# Minibinder variants against a DUF2591 domain-containing protein

The target is a DUF2591 domain-containing protein from Betaproteobacteria.

Target sequence: MKVAELKGALLDYWAGKTDGKKVFIHACVNGAACSVHDRTQWSESSNYSPSTDWSQGGPITEREGIEMFYITKGDVKLPYACFKGLQYSGPDPLIAAMRCYVASKFGEEVPDE

Starting binder sequence: SEERARERARIREKAAEITRIVFEAKAAGKSPDEAYNLLDRFAEENMKGIPDGIDRFLNVAFSNLHARLQAERANQ

The two are predicted to dock like this:
């Protein structure tokens, strides 16, 4: 699967793998969700959604130094991110940033499962 | 393909096996660290020869553990 096409739980999963977290994907009412396994306690895993939750994704972008920006094209601003010479777009800057993050470790494609 | 189906069946079988073992360790008072280190070693031993086997296994095993821990909490 192309990194440029990753979104939702799959993007979160590969972002978690990039960040060294023990992540997994599971079914929930509205489709798939990604969670992180906490090895230090006997509790259910926590939701992991850095591509849609700024409180989770923001610290990653700040820690890693991922640049997020818009390119104006006519009357539309298109979201982009840049990291380690890689550039990706997305429906918003956080998705673009997470795509850059994943690609920095795994390249342009990831396994389908 | 038949090969992919056999791989999925093996992964599910082993993920169910380690889920039971981890939960038995929990009931015996083992720490999470002890149980999850066992899970890591189990994955390395049992998933050799399956493409991306450890990651595919961990996805199923953690999903099983998540569901079971969630059910346990709901019953307290």
């Amino acid at each position: 699967m192309k990194v440029a096409e990753l979104k939702g739980a799959l993007l979160d999963y590969w972002a978690g793998k990039t960040d060294g977290k023990k992540v997994f994907i599971h079914a929930c009412v509205n489709g798939a969700a990604c969670s992180v396994h906490d090895r230090t306690q006997w509790s259910e895993s926590s939701n992991y959604s850095p591509s849609t939750d700024w409180s989770q994704g923001g610290p990653i972008t700040e820690r890693e130094g991922i640049e997020m920006f818009y390119i104006t094209k006519g009357d539309v601003k298109l979201p982009y991110a840049c990291f380690k010479g890689l550039q990706y777009s997305g429906p918003d800057p956080l998705i673009a940033a997470m795509r850059c993050y994943v690609a920095s470790k795994f390249g342009e494609e990831v396994p389908d499962e | 393909s038949e090969e992919r189906a056999r791989e999925r069946a093996r992964i599910r079988e082993k993920a169910a096996e380690i889920t039971r073992i981890v939960f038995e360790a929990k009931a015996a008072g083992k720490s999470p660290d002890e149980a999850y280190n066992l899970l890591d070693r189990f994955a390395e031993e049992n998933m050799k020869g399956i493409p991306d086997g450890i990651d595919r296994f961990l996805n199923v095993a953690f999903s099983n553990l998540h569901a079971r821990l969630q059910a346990e909490r709901a019953n307290q």

All structures and binding effects here are predicted from modelled interfaces, not measured.

## Round 1: Asp52Asn

The binder's loop residue Asp52 only grazes target Pro111. Asp52Asn is predicted to make the binder more potent than the starting design, and the variant becomes the parent sequence. Asn52 brushes both Pro111 and Glu113 of the target, so removing a negative charge may ease repulsion from that glutamate.

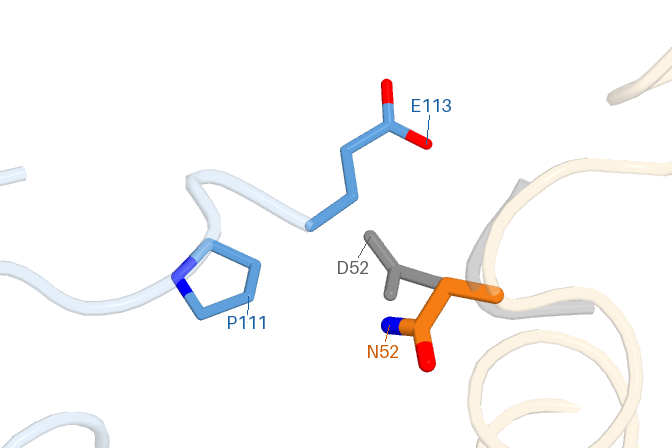
Asp52Asn, with the old side chain in gray, the new one in orange, and target Pro111 and Glu113 in blue. Dashes in these pictures mark polar contacts in a single prediction; some don't hold up in repeat predictions, and the text doesn't count them.

## Round 2: Pro32Gln

Pro32, early in the binder's second helix, rests against target loop residues Thr40, Gln41 and Trp42. In predicted binding, the Pro32Gln variant falls far below the parent sequence and is dropped. It has no reliable bound structure. A flexible, polar side chain probably substitutes poorly for the compact proline ring.

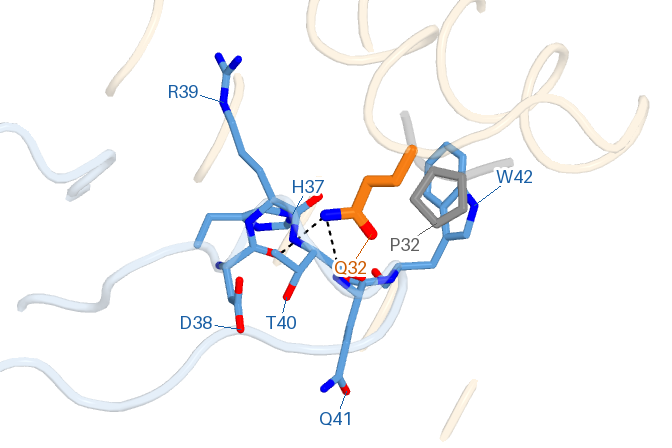
Pro32Gln beside the target segment from His37 to Trp42.

## Round 3: Tyr36Phe

Tyr36, in binder helix 2, packs against target His37, Arg39 and Trp42, and hydrogen-bonds to His37. The computed outlook for Tyr36Phe is neutral, and tyrosine stays. Phenylalanine loses the His37 bond but keeps the packing and a backbone hydrogen bond to Arg39, suggesting that the ring matters more than its hydroxyl.

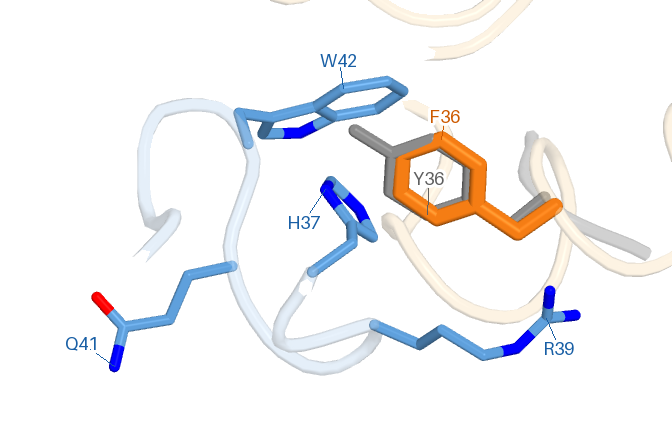
Tyr36Phe with target His37, Arg39, Gln41 and Trp42.

## Round 4: Asp40Trp

Asp40, a turn further along binder helix 2, forms a salt bridge with target Arg39. Asp40Trp is expected to weaken binding relative to the parent sequence and is not kept. Its placement on the target is uncertain, but the likely cost is the lost charge pair, perhaps compounded by tryptophan's bulk.

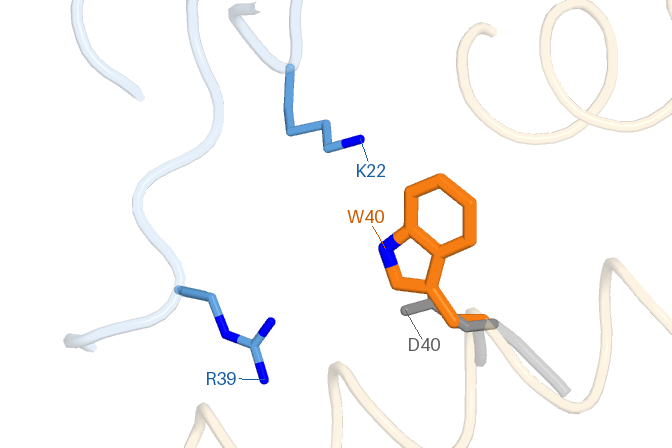
Asp40Trp with target Lys22 and Arg39.

## Round 5: Arg56Tyr

Arg56, in binder helix 3, lies against target Glu113 and forms a salt bridge with it. The Arg56Tyr variant's modelled binding parallels that of the parent sequence, which is retained. Tyr56 makes no lasting target contact, so this salt bridge appears dispensable.

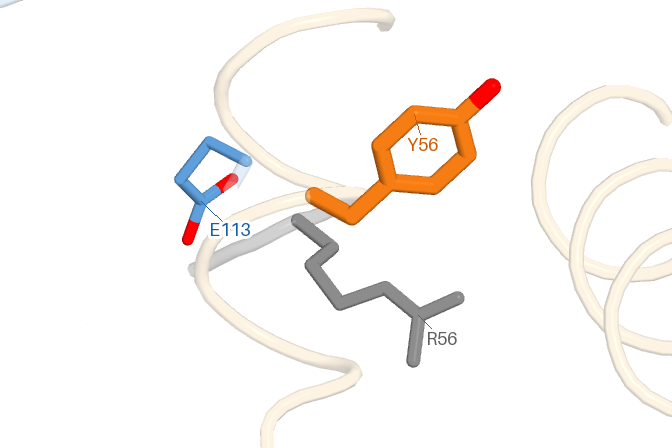
Arg56Tyr with target Glu113.

## Round 6: Pro32Gly

This change removes the binder ring that meets target Thr40, Gln41 and Trp42. The predicted outlook is strongly negative, and proline stays. No dependable complex emerges. Glycine offers no side chain for packing and may also loosen the start of the helix.

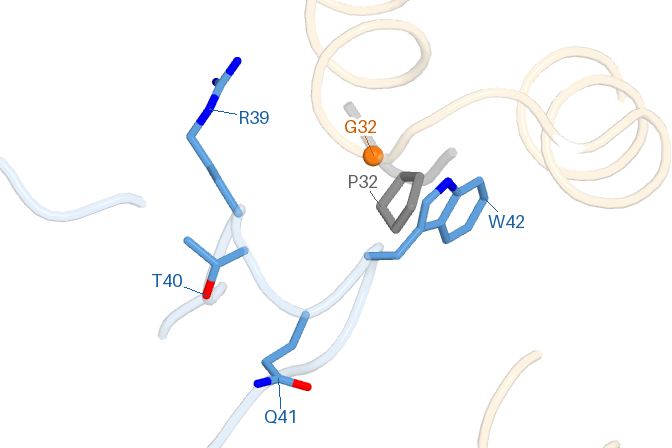
Pro32Gly with target Arg39, Thr40, Gln41 and Trp42.

## Round 7: Asn37Glu and Asn59Leu

In binder helix 2, Asn37 hydrogen-bonds to target Arg39. In helix 3, Asn59 touches target Phe24 and hydrogen-bonds to the backbone of Ile25 on the same strand. Together the changes are predicted to make the binder far less potent than the parent sequence, and neither is kept. The variant cannot be placed with confidence. Leucine's side chain cannot hydrogen-bond to the strand, a plausible cause, although the two effects are not separated.

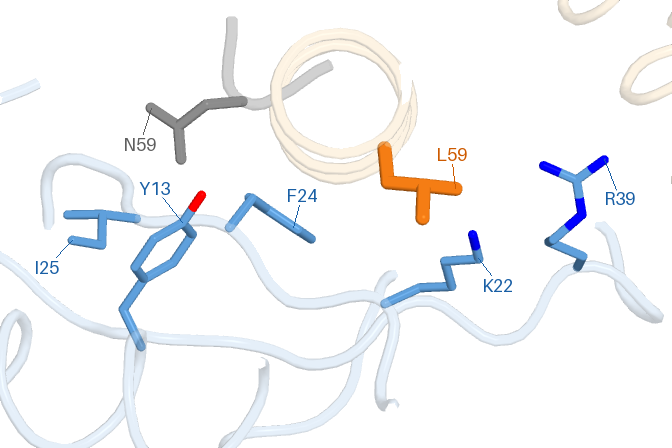
Asn59Leu, with the variant laid onto the earlier design's pose, near target Phe24 and Ile25.

## Round 8: Tyr36His

Binder Tyr36 spans target His37, Arg39 and Trp42. The Tyr36His variant underperforms the parent sequence in computed binding and is set aside. Histidine still hydrogen-bonds to His37 and touches Arg39, but no longer packs against Trp42, while binder His66 and Leu69 lose contact with target Ser45 and Ser43, respectively. Since phenylalanine is tolerated, the position seems to need a larger, less polar ring than histidine's.

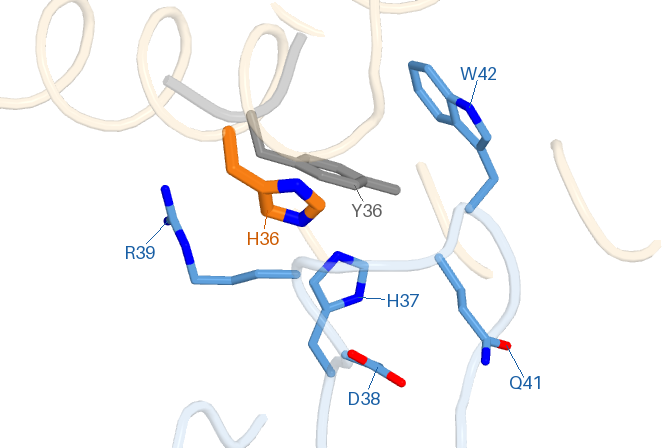
Tyr36His with target His37, Arg39 and Trp42.

## Round 9: Phe62Asn

Phe62, in binder helix 3, sits against target Phe24 and His37. The modelled outlook for Phe62Asn is neutral, leaving the parent sequence unchanged. Asn62 keeps only the Phe24 contact, and other contacts shift: binder Arg73 gains a hydrogen bond to the backbone of target Ser43, while binder Asn37 loses its bond to target Arg39. An aromatic ring appears unnecessary here.

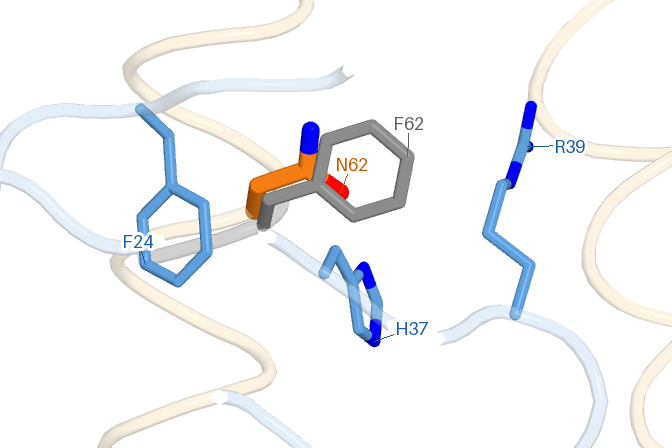
Phe62Asn with target Phe24, His37 and Arg39.

## Round 10: Arg4Glu and Lys26Arg

Both positions lie in binder helix 1, where Arg4 forms a salt bridge with target Glu113 and Lys26 leans on target Trp42. The pair is expected to bind far more weakly than the parent sequence and is dropped. With no trustworthy bound structure, the cause remains open. Glu4 could repel Glu113, or arginine's broad tip could fit poorly against Trp42.

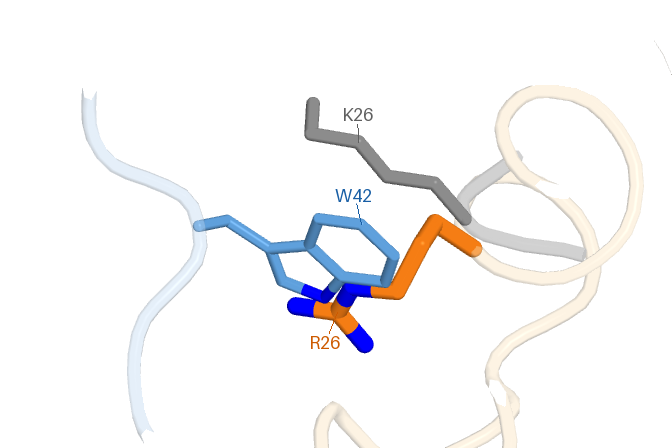
Lys26Arg, with the variant laid onto the earlier design's pose, beside target Trp42.

## Round 11: Arg8Lys and Arg56Tyr

Binder Arg8, in helix 1, and Arg56 both form salt bridges with target Glu113. The double variant's predicted binding roughly matches that of the parent sequence, and both arginines stay. Lys8 preserves its bridge, whereas Tyr56 only skims the glutamate. As Arg56Tyr alone is also neutral, either positive side chain seems to serve at position 8.

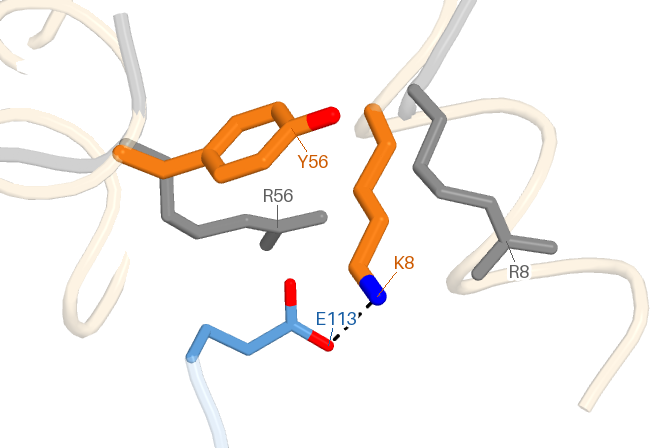
Arg8Lys and Arg56Tyr with target Glu113.

## Round 12: Leu69Gln

Leu69, in binder helix 3, contacts target loop residues Ser43 and Glu44. The computed outlook for Leu69Gln is neutral, and the change is not adopted. Gln69 touches only Ser43, and binder His66 loses its contacts with target Glu44 and Ser45. This polar stretch of the target apparently does not demand a hydrophobic partner at position 69.

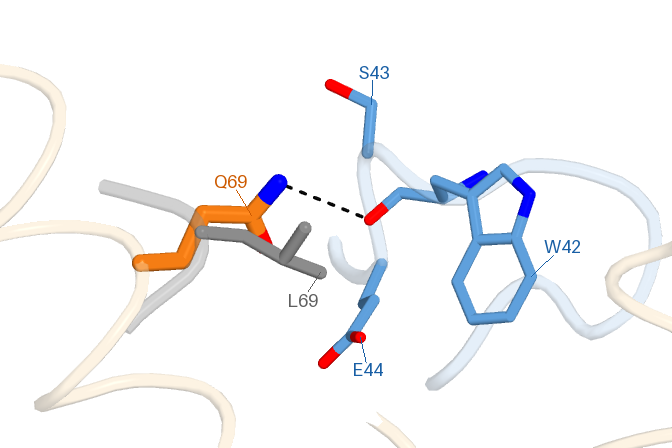
Leu69Gln with target Trp42, Ser43 and Glu44.

## Round 13: Pro32Leu

Leucine replaces the binder proline that lies against target Thr40, Gln41 and Trp42. The change is predicted to lower potency relative to the parent sequence and is not kept. Leu32 touches target Arg39, Gln41 and Trp42. Binder Tyr36 loses its packing with Trp42, and binder Asp40 switches its salt bridge from target Arg39 to Lys22. Leucine may preserve some nonpolar packing, which would explain a milder penalty than for glutamine or glycine, but its shape seems to disturb its neighbors.

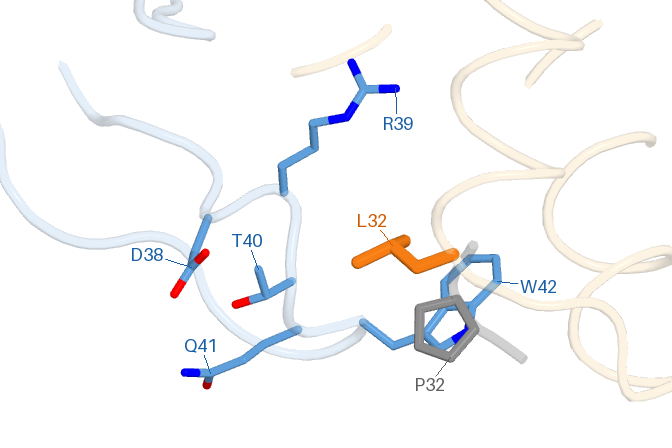
Pro32Leu beside the target segment from Asp38 to Trp42.

## Round 14: Arg8Tyr and Pro32Tyr

Binder Arg8 pairs with target Glu113, and binder Pro32 meets the target loop from Thr40 to Trp42. In modelled binding, the double variant trails the parent sequence by a wide margin and is discarded. No reliable complex is obtained. The other substitutions at position 32 make Tyr32 a likely contributor, though removing the charge at position 8 may also matter.

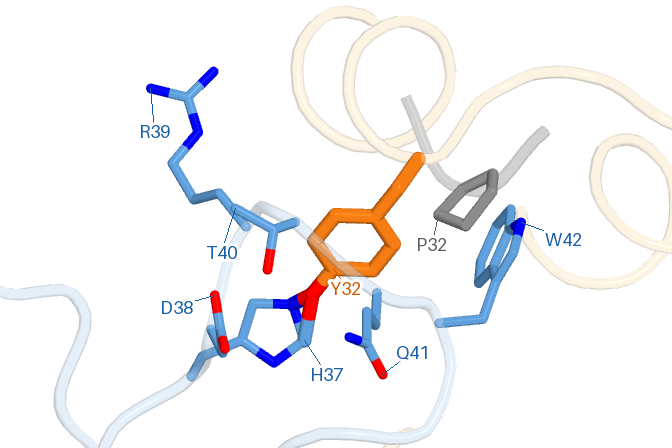
Pro32Tyr beside the target segment from His37 to Trp42.

## Round 15: Phe62Leu

Leucine replaces the binder ring that touches target Phe24 and His37. The predicted outlook is strongly positive, and Phe62Leu joins Asp52Asn in the parent sequence. Leu62 keeps the same partners, and binder Tyr36 loses its backbone hydrogen bond to target Arg39, so the contacts alone do not explain the gain. Leucine may fit more easily than phenylalanine while keeping nonpolar surface that asparagine lacks.

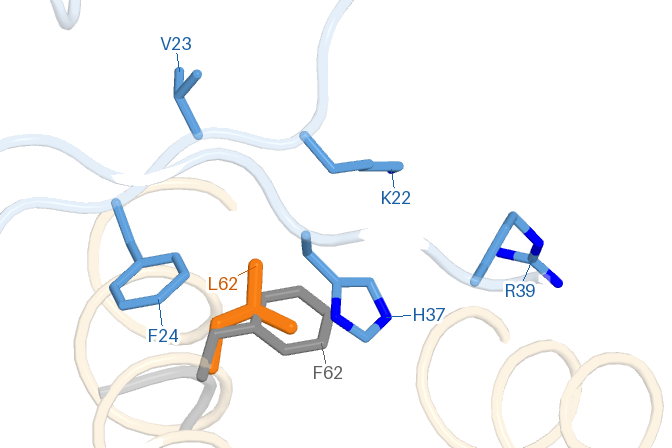
Phe62Leu with target Lys22, Phe24, His37 and Arg39.

## Round 16: Asn37Asp and Leu58Glu

Binder Asn37 hydrogen-bonds to target Arg39, while Leu58, in binder helix 3, scarcely reaches target Lys22. Together the changes are predicted to make the binder more potent than the parent sequence, and both are carried forward. Asp37 forms a salt bridge with Arg39. Glu58 lies along Lys22 and pairs with its charge, and binder Leu62 now touches that lysine too. Better charge matching probably explains the gain, but neither change is tested alone.

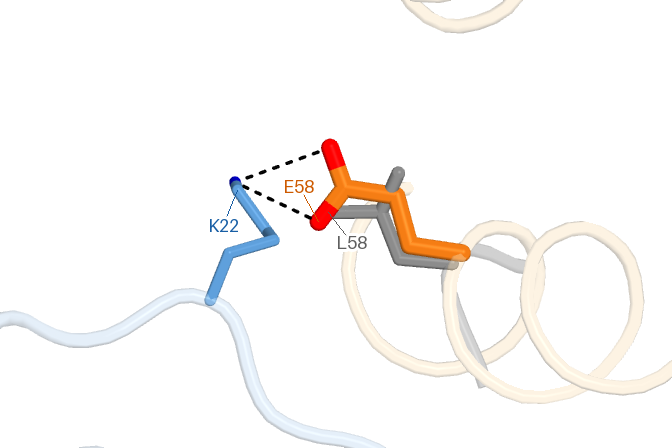
Leu58Glu with target Lys22.

## Round 17: Asn59Ile

Binder Asn59 rests on target Phe24 and hydrogen-bonds to the backbone of target Ile25. The Asn59Ile variant greatly underperforms the parent sequence in computed binding, so asparagine stays. Its bound position is unresolved. Like leucine in round 7, isoleucine may leave a polar group on the target's backbone without a partner.

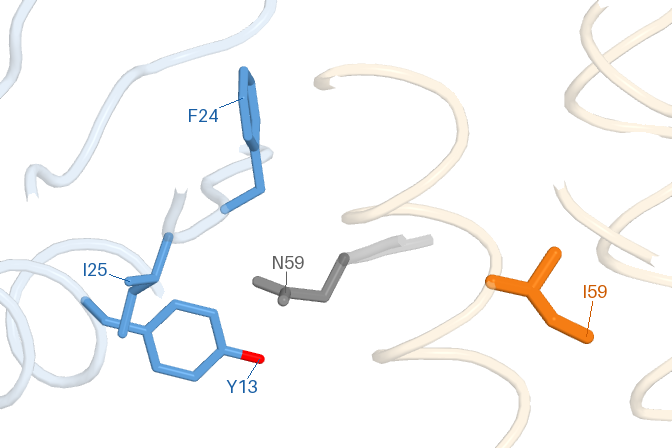
Asn59Ile, with the variant laid onto the earlier design's pose, near target Tyr13, Phe24 and Ile25.

## Round 18: Lys26Ile

Lys26, in binder helix 1, lies against target Trp42. The modelled outlook for Lys26Ile is strongly negative, and lysine stays. Ile26 still touches Trp42, but binder Asp33 loses a backbone hydrogen bond to target Arg39, and binder His66 parts from target His26. New salt bridges to target Lys17 and Lys22 do not appear to compensate. Lysine's long, unbranched chain may suit the tryptophan better, though the contacts do not clearly explain so large a loss.

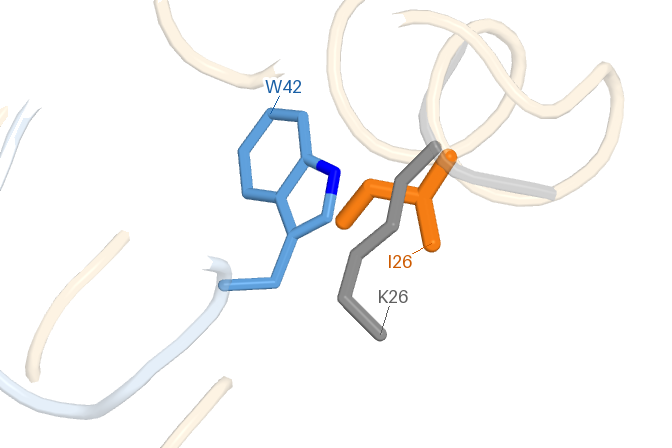
Lys26Ile, with the old binder laid onto the new pose, beside target Trp42.

## Asn37Asp, Asp52Asn, Leu58Glu and Phe62Leu combined

The best-ranked design is the round 16 variant, which carries these four changes and is predicted to bind far better than the starting design.

Final sequence: SEERARERARIREKAAEITRIVFEAKAAGKSPDEAYDLLDRFAEENMKGIPNGIDRFENVALSNLHARLQAERANQ

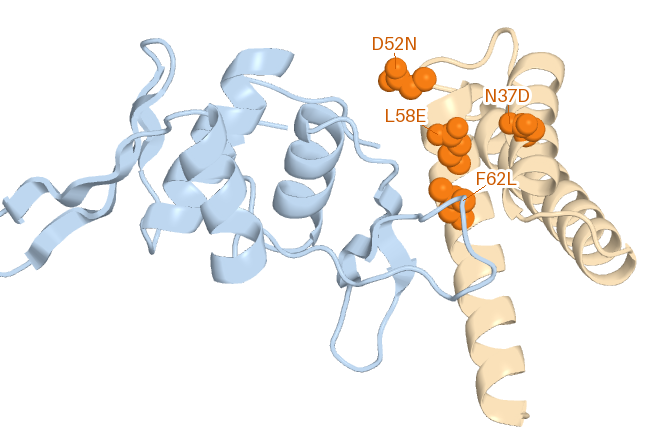
The final complex, with the target in pale blue, the binder in pale orange, and side chains that differ from the start as orange spheres.

## What the predictions favor

Around target Trp42, the predictions favor close packing from binder Val22, Lys26, Pro32, Ala35 and Tyr36. Among the residues tried, that means lysine at 26, proline at 32, and tyrosine or phenylalanine at 36. At target Phe24 and Ile25, they favor a medium-sized nonpolar side chain, leucine, at binder position 62, and an asparagine at 59 that can hydrogen-bond to the strand.

They also favor matched charges, with binder Asp37 and Asp40 facing target Arg39, binder Glu58 facing target Lys22, and a neutral binder Asn52 near target Glu113. Binder positions 8, 56 and 69 tolerate lysine, tyrosine and glutamine, respectively, without predicted gain. Binder Asp33 and Asp55 pair with target Arg39 and Lys17, and binder His66, Gln70 and Arg73 gather around target Glu44, but alternatives at these positions are untested.

The changes to avoid, on these predictions, are replacing Pro32, placing an aliphatic residue at 59, and introducing isoleucine at 26, histidine at 36 or tryptophan at 40. Arg4Glu with Lys26Arg is also disfavored as a pair.